Side-chain replacements in a minibinder against a dinitrogenase iron-molybdenum cofactor biosynthesis protein

The target was a dinitrogenase iron-molybdenum cofactor biosynthesis domain-containing protein from the TACK group.

Target sequence: MGVTVRVAIPTKVPGGLRGEVDEVFSRAPVFTIVDMNDDEPGKVTIIENAAASFSHGAGPVSVKILSDNHVELLLAPEIGVGTSTLLEELGIRYVKVEEGAKVSKLLRELK

Starting binder sequence: SIFEFFRREARSARTEKARKAAERFLPLLDLFERILERRERRGARGSARERELELIARHPEDFEGLFRSFREAQ

Predicted starting complex, target first:
């Protein structure tokens, strides 16, 4: 039985496997959440990022959204030190990817 | 504790503006309490108060923003 990893990607609307990585993690309109079984994508869930419009606290609340959804790995463009520190505190790994990259392509590259 | 103080202040919101601010503020408190719990499971040292202060010192901008947002809504 392979290892299951729950991955989150900040994506432009409408999101999903065909979606593209958004420019800013905490301001992305949605998170595409994918359950990876080894190198194969399984269940795909798209959730709204309610924090995207906050004047304060968008970073921490975005991290809380990932934690509430049991995300283990974030694929996102560059994130701030404060966000990176919070992810570490919560045991969520982070891998930098390029803005605009297609989600399905990124997931194929996770080998 | 510091987090209990903030939670108590949020629960005592009496205006619509303060109540709405509390709705945004409380999730941030939940996040930081979760971090404290994880640190405790990993063997964090010190009293509960010392662990709270250490977390605040590590995340100063987050706590300043948290407190500022709440204070502005009072």
């Amino acid at each position: 039985m392979g290892v299951t990893v729950r991955v989150a990607i900040p994506t432009k609307v409408p999101g999903g496997l065909r979606g593209e990585v958004d420019e800013v993690f905490s301001r992305a309109p949605v998170f595409t959440i994918v359950d990876m079984n080894d190198d194969e994508p399984g269940k795909v869930t798209i959730i709204e990022n309610a924090a995207a419009s906050f004047s304060h606290g968008a970073g921490p609340v975005s991290v809380k959204i990932l934690s509430d959804n049991h995300v283990e790995l974030l694929l996102a463009p560059e994130i701030g030190v404060g966000t990176s520190t919070l992810l570490e505190e919560l045991g969520i790994r982070y891998v930098k990817v390029e803005e605009g990259a297609k989600v399905s392509k990124l997931l194929r590259e996770l080998k | 504790s510091i987090f209990e103080f903030f939670r108590r202040e949020a629960r005592s919101a009496r205006t619509e503006k303060a109540r709405k601010a509390a709705e945004r503020f409380l999730p941030l408190l939940d996040l930081f309490e979760r971090i404290l719990e994880r640190r405790e499971r990993r063997g964090a040292r010190g009293s509960a108060r010392e662990r709270e202060l250490e977390l605040i010192a590590r995340h100063p901008e987050d706590f300043e923003g948290l407190f500022r947002s709440f204070r502005e809504a009072q």

All structures and binding effects were computed, and none was measured.

The first candidate carried R58Q in binder helix 3, where the arginine had only grazed target T85 and E89. The binder's predicted hold was neither tighter nor looser. Q58 made no lasting target contact, suggesting that the arginine had contributed little. The starting design remained the baseline.

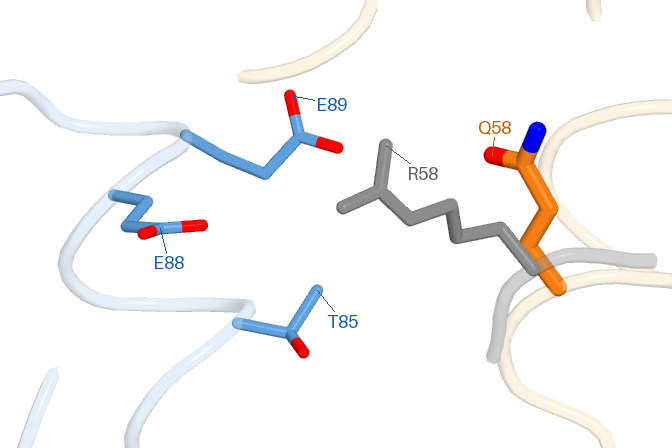
R58Q beside target T85, E88 and E89, with the old side chain gray, the new one orange and target residues blue. The close-ups each come from a single predicted structure, whose polar contacts are dashed; only those that persist from model to model count as bonds in the text.

R38W, in helix 2, replaced an arginine that had hydrogen-bonded to the backbone of target E89 and L90 and rested against L90. Predicted affinity was severely compromised, and the baseline stood. The complex could not be modelled reliably, leaving the new contacts unknown. A rigid indole probably could not reproduce arginine's flexible reach to the backbone.

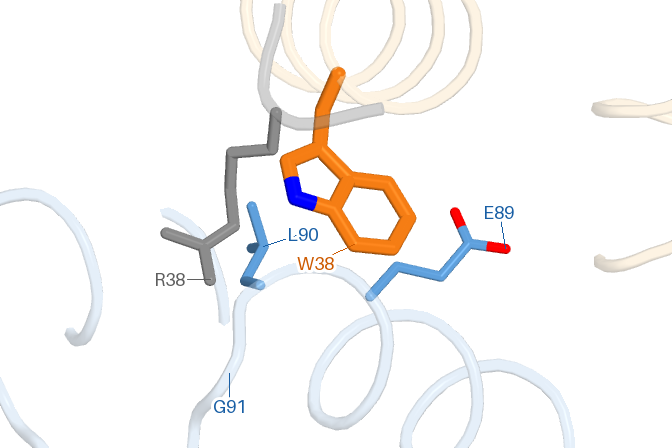
R38W with target E89, L90 and G91.

R24E reversed the charge of a helix 2 residue lying against target F54. The predicted effect was stronger binding, and this candidate became the baseline. E24 still met F54. Binder P27, D62 and L66 gained contact with target V61, G57 and H56, respectively, while binder L28 lost target V61 and binder F32 lost target L86. A shorter side chain may have let the binder settle differently against the target's F54–G57 loop.

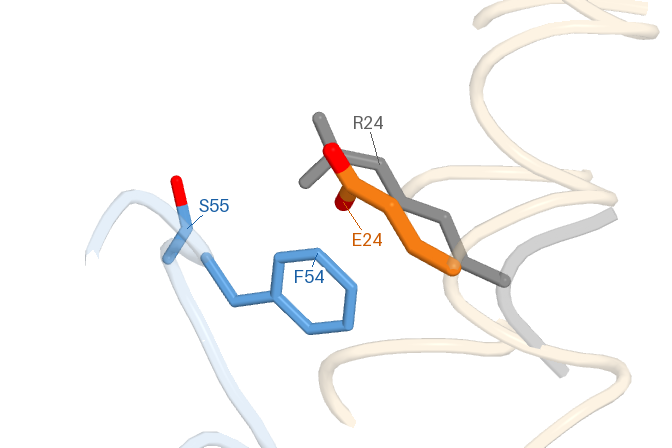
R24E with target F54 and S55.

Next came H59Y, in the loop after binder helix 3, where the histidine had touched target G82 and L86. The modelled hold was tighter, and the replacement joined the baseline. Y59 kept both contacts and added a hydrogen bond to the G82 backbone, although binder L31 and I35 drew away from target L90. Tyrosine's longer reach probably suited the backbone left accessible by glycine.

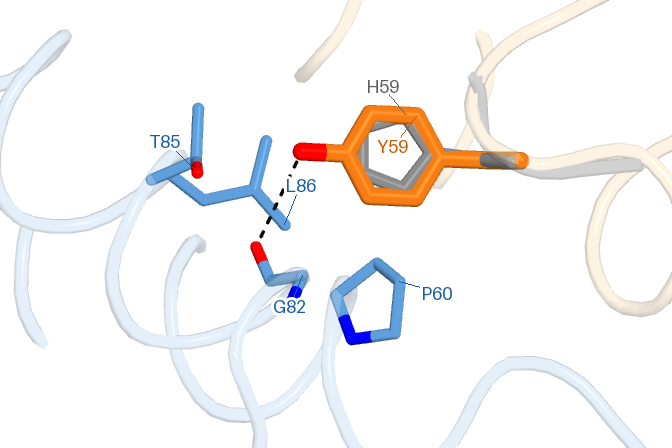
H59Y with target P60, G82, T85 and L86.

R38Y exchanged the arginine bonded to the backbone of target E89 and L90 for another aromatic residue. Computed affinity fell steeply, so R38 stayed. Y38 touched L90 without those hydrogen bonds, and binder Y59 lost its bond to target G82. A new bond from binder R42 to the target E89 backbone evidently did not compensate. Together with R38W, this suggested that the site needed a slender, flexible donor.

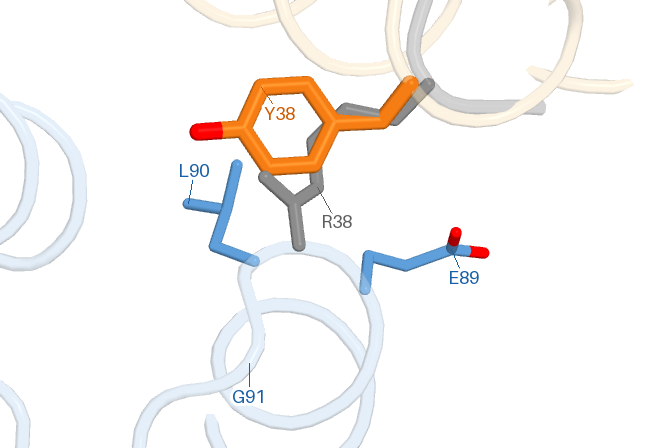
R38Y with target E89, L90 and G91.

R34N shortened a helix 2 arginine that had formed a salt bridge with target D68, hydrogen-bonded to S67 and touched L90, while lying near the like-charged K64. Binding was expected to be about as strong as before, and the baseline was kept. N34 merely brushed target S67 and L90. Relief of repulsion from K64 may have offset the lost bonds.

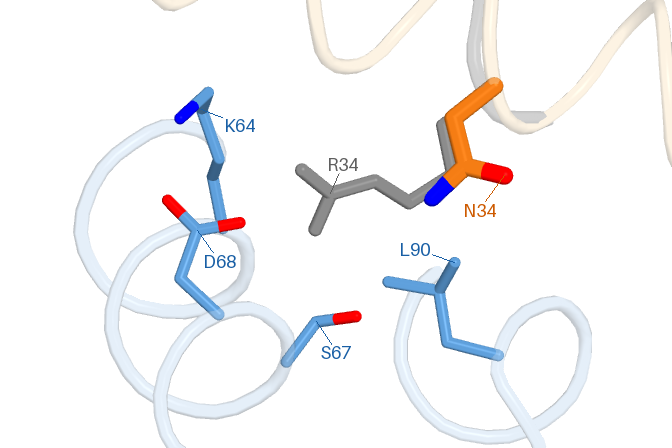
R34N with target K64, S67, D68 and L90.

E24Y put an aromatic ring where the binder's glutamate had met target F54. The predicted hold was far looser, and E24 was retained. Y24 still touched F54, but binder Y59 lost both its contact and its hydrogen bond with target G82. The bulky ring may have shifted the binder enough to disturb another part of the interface.

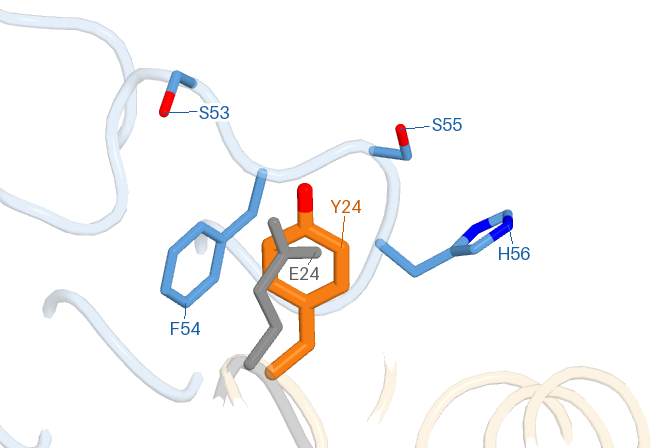
E24Y with target S53, F54, S55 and H56.

R58E reversed the charge of the helix 3 arginine, which by then only skimmed target T85. Predicted affinity was essentially unaltered, as was the baseline. E58 sat near the like-charged target E89, while binder I35 gained contact with target L86 and L90. Position 58 seemed too peripheral for its charge to matter much.

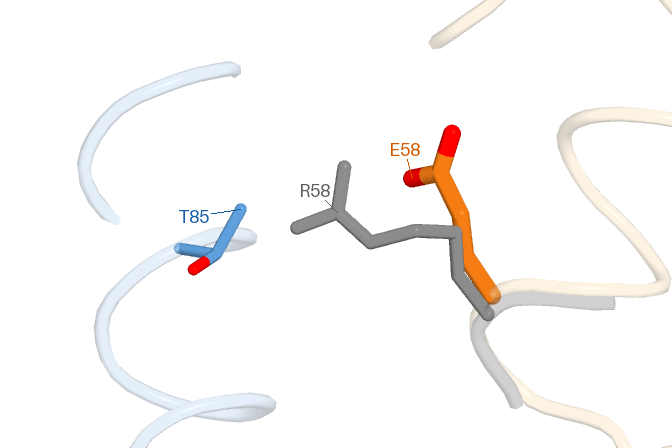
R58E with target T85.

E61L, in helix 4, replaced a glutamate in marginal contact with target H56. The expected effect was weaker binding, and the candidate was set aside. L61 was just as marginal against H56, so the contacts did not explain the loss.

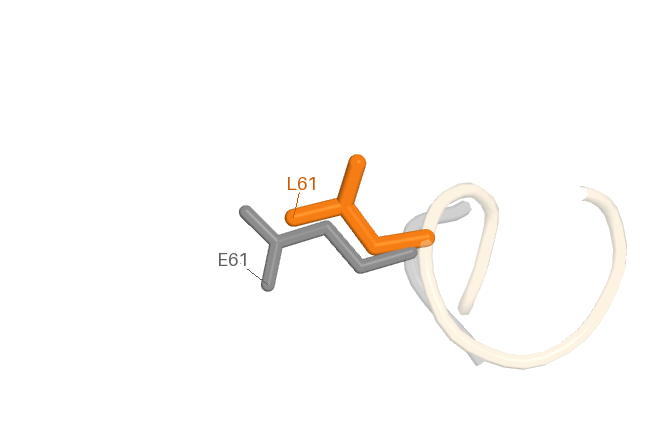
E61L, with no target residue close enough to be drawn.

L28K introduced a charge in helix 2, where leucine had rested on target P60. The modelled hold loosened greatly, and L28 stayed. K28 still reached P60, but binder D62 lost its hydrogen bond to target G57 and its contacts with G57 and P60. Lysine probably suited this nonpolar spot poorly and displaced the neighbouring aspartate.

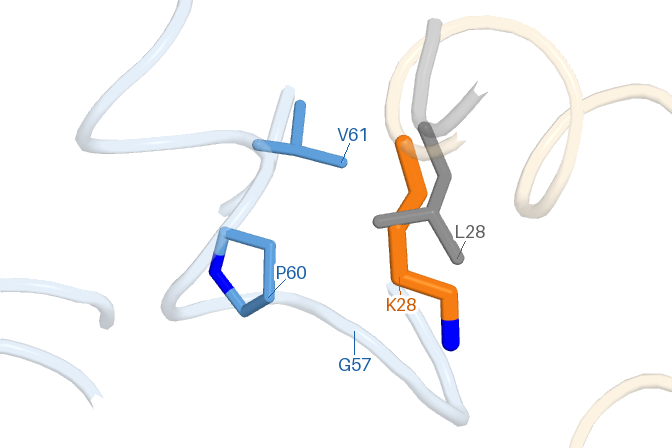
L28K with target G57, P60 and V61.

L31F enlarged a helix 2 leucine seated among target P60, K64 and L86. Predicted affinity was badly compromised, leaving the baseline in place. F31 kept those partners and added target V63 and L90, while binder D30 lost target K64 and binder R34 lost target L90. The ring may have been too large for the site, forcing a poorer fit despite touching more of the target.

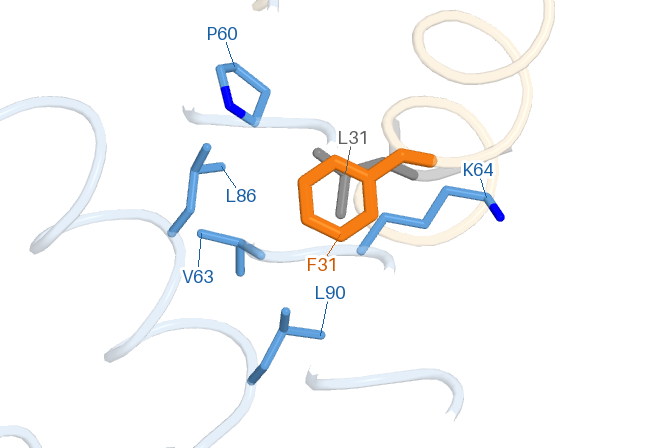
L31F with target P60, V63, K64, L86 and L90.

D62R replaced a helix 4 aspartate that had hydrogen-bonded to the backbone of target G57 and lain against G57 and P60. Binding was expected to be much weaker, and D62 was kept. R62 scarcely reached G57, and binder Y59 lost its bond to target G82. The long, positive side chain presumably could not stand in for a compact hydrogen-bond acceptor.

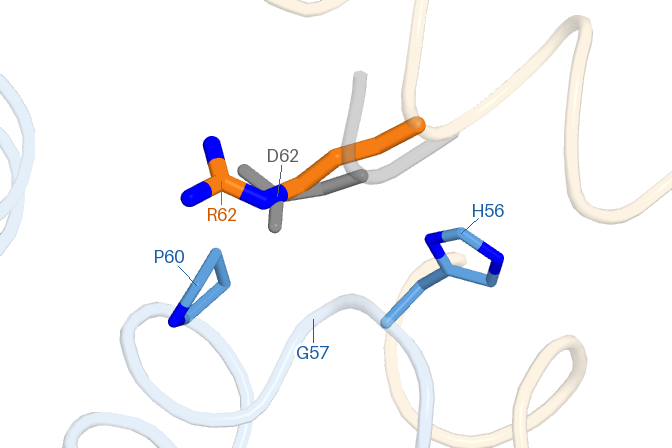
D62R with target H56, G57 and P60.

R34Q revisited the arginine that had engaged target S67, D68 and L90 close to K64. The computed hold was about the same, and the baseline did not change. Q34 gave up the salt bridge but hydrogen-bonded to target K64 and S67 and still touched L90. As with asparagine, removing the charge apparently cost about as much as it saved.

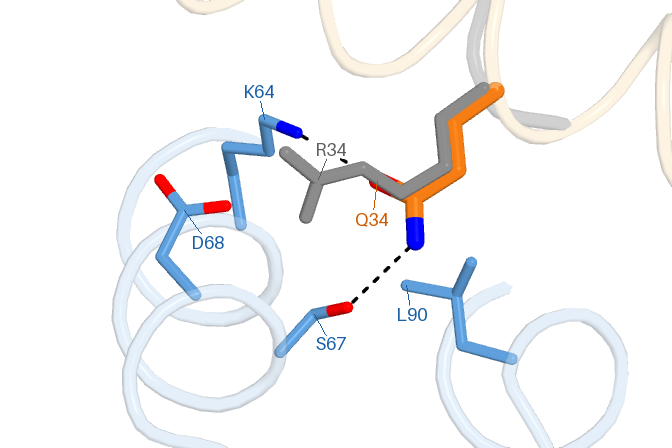
R34Q with target K64, S67, D68 and L90.

P27L replaced a helix 2 proline in contact with target V61 and K64. Predicted affinity improved, and this candidate became the baseline. L27 kept both partners and also reached target F54. Leucine probably covered this greasy patch more fully, and restoring the backbone NH that proline lacks may also have steadied the helix.

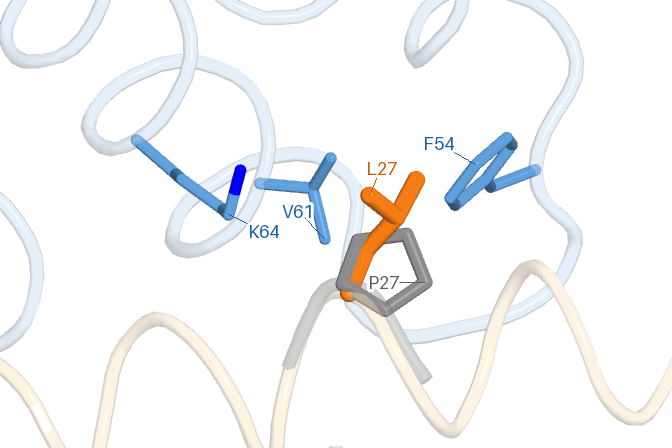
P27L with target F54, V61 and K64.

E24I swapped the glutamate beside target F54 for a branched, nonpolar residue. The predicted effect was neither stronger nor weaker binding, so E24 remained. I24 touched F54, binder L27 lost that contact, and binder L31 and I35 regained target L90. A negative charge thus appeared unnecessary here, and moderate size better explained why glutamate and isoleucine were favored over arginine and tyrosine.

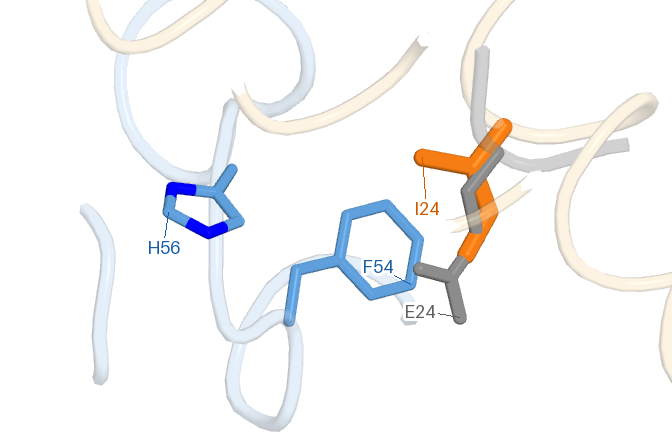
E24I with target F54 and H56.

R39K altered a helix 2 arginine that had formed a salt bridge with target E89. The predicted hold hardly changed, and the baseline was kept. K39 made the same salt bridge, suggesting that either positive side chain could serve.

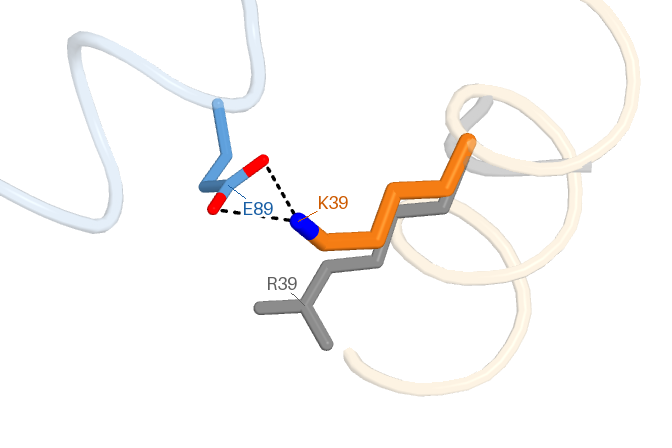
R39K with target E89.

D62E added a methylene to the aspartate that had bonded to the target G57 backbone and touched P60. Computed affinity was compromised, and the replacement was dropped. E62 still lay against G57 and P60 but lost the hydrogen bond. Since the charge was preserved, aspartate's short reach was probably what suited this site.

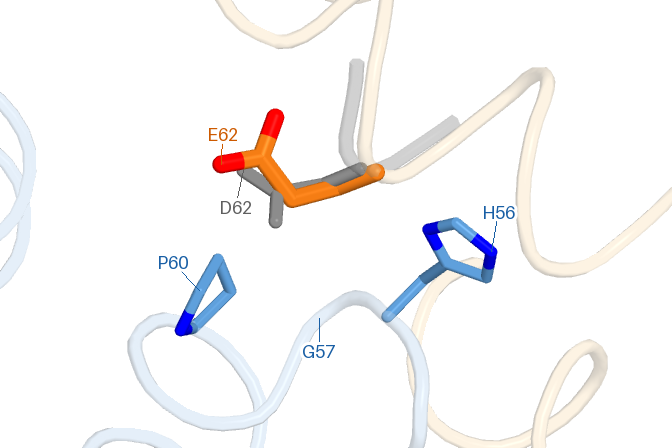
D62E with target H56, G57 and P60.

The best design combined R24E, H59Y and P27L. It was predicted to bind far better than the starting design, and its interface was modelled with confidence.

Final binder sequence: SIFEFFRREARSARTEKARKAAEEFLLLLDLFERILERRERRGARGSARERELELIARYPEDFEGLFRSFREAQ

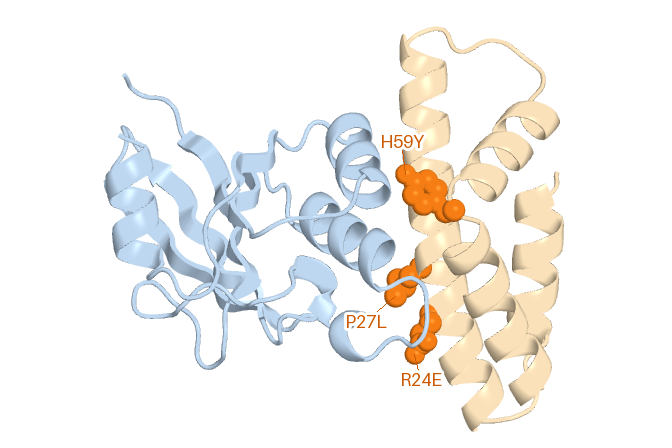
The final complex, with the target pale blue, the binder pale orange and the side chains that differ from the start as orange spheres.

Overall, the predictions favored leucines at binder positions 27, 28 and 31, covering the surface formed by target F54, P60, V61, K64 and L86. Around them, they favored side chains that hydrogen-bonded to the target backbone: binder R38 to target E89, binder Y59 to target G82 and binder D62 to target G57. Beside target F54, position 24 did best with a medium-sized residue, either glutamate or isoleucine.

Binder R39 and R42 paired with target E89, and lysine served equally well at 39. Position 34 tolerated neutral amides, and position 58 tolerated glutamine or glutamate. The predictions argued against the aromatic rings tried at 24, 31 and 38, lysine at 28, leucine at 61, and lengthening the aspartate at 62.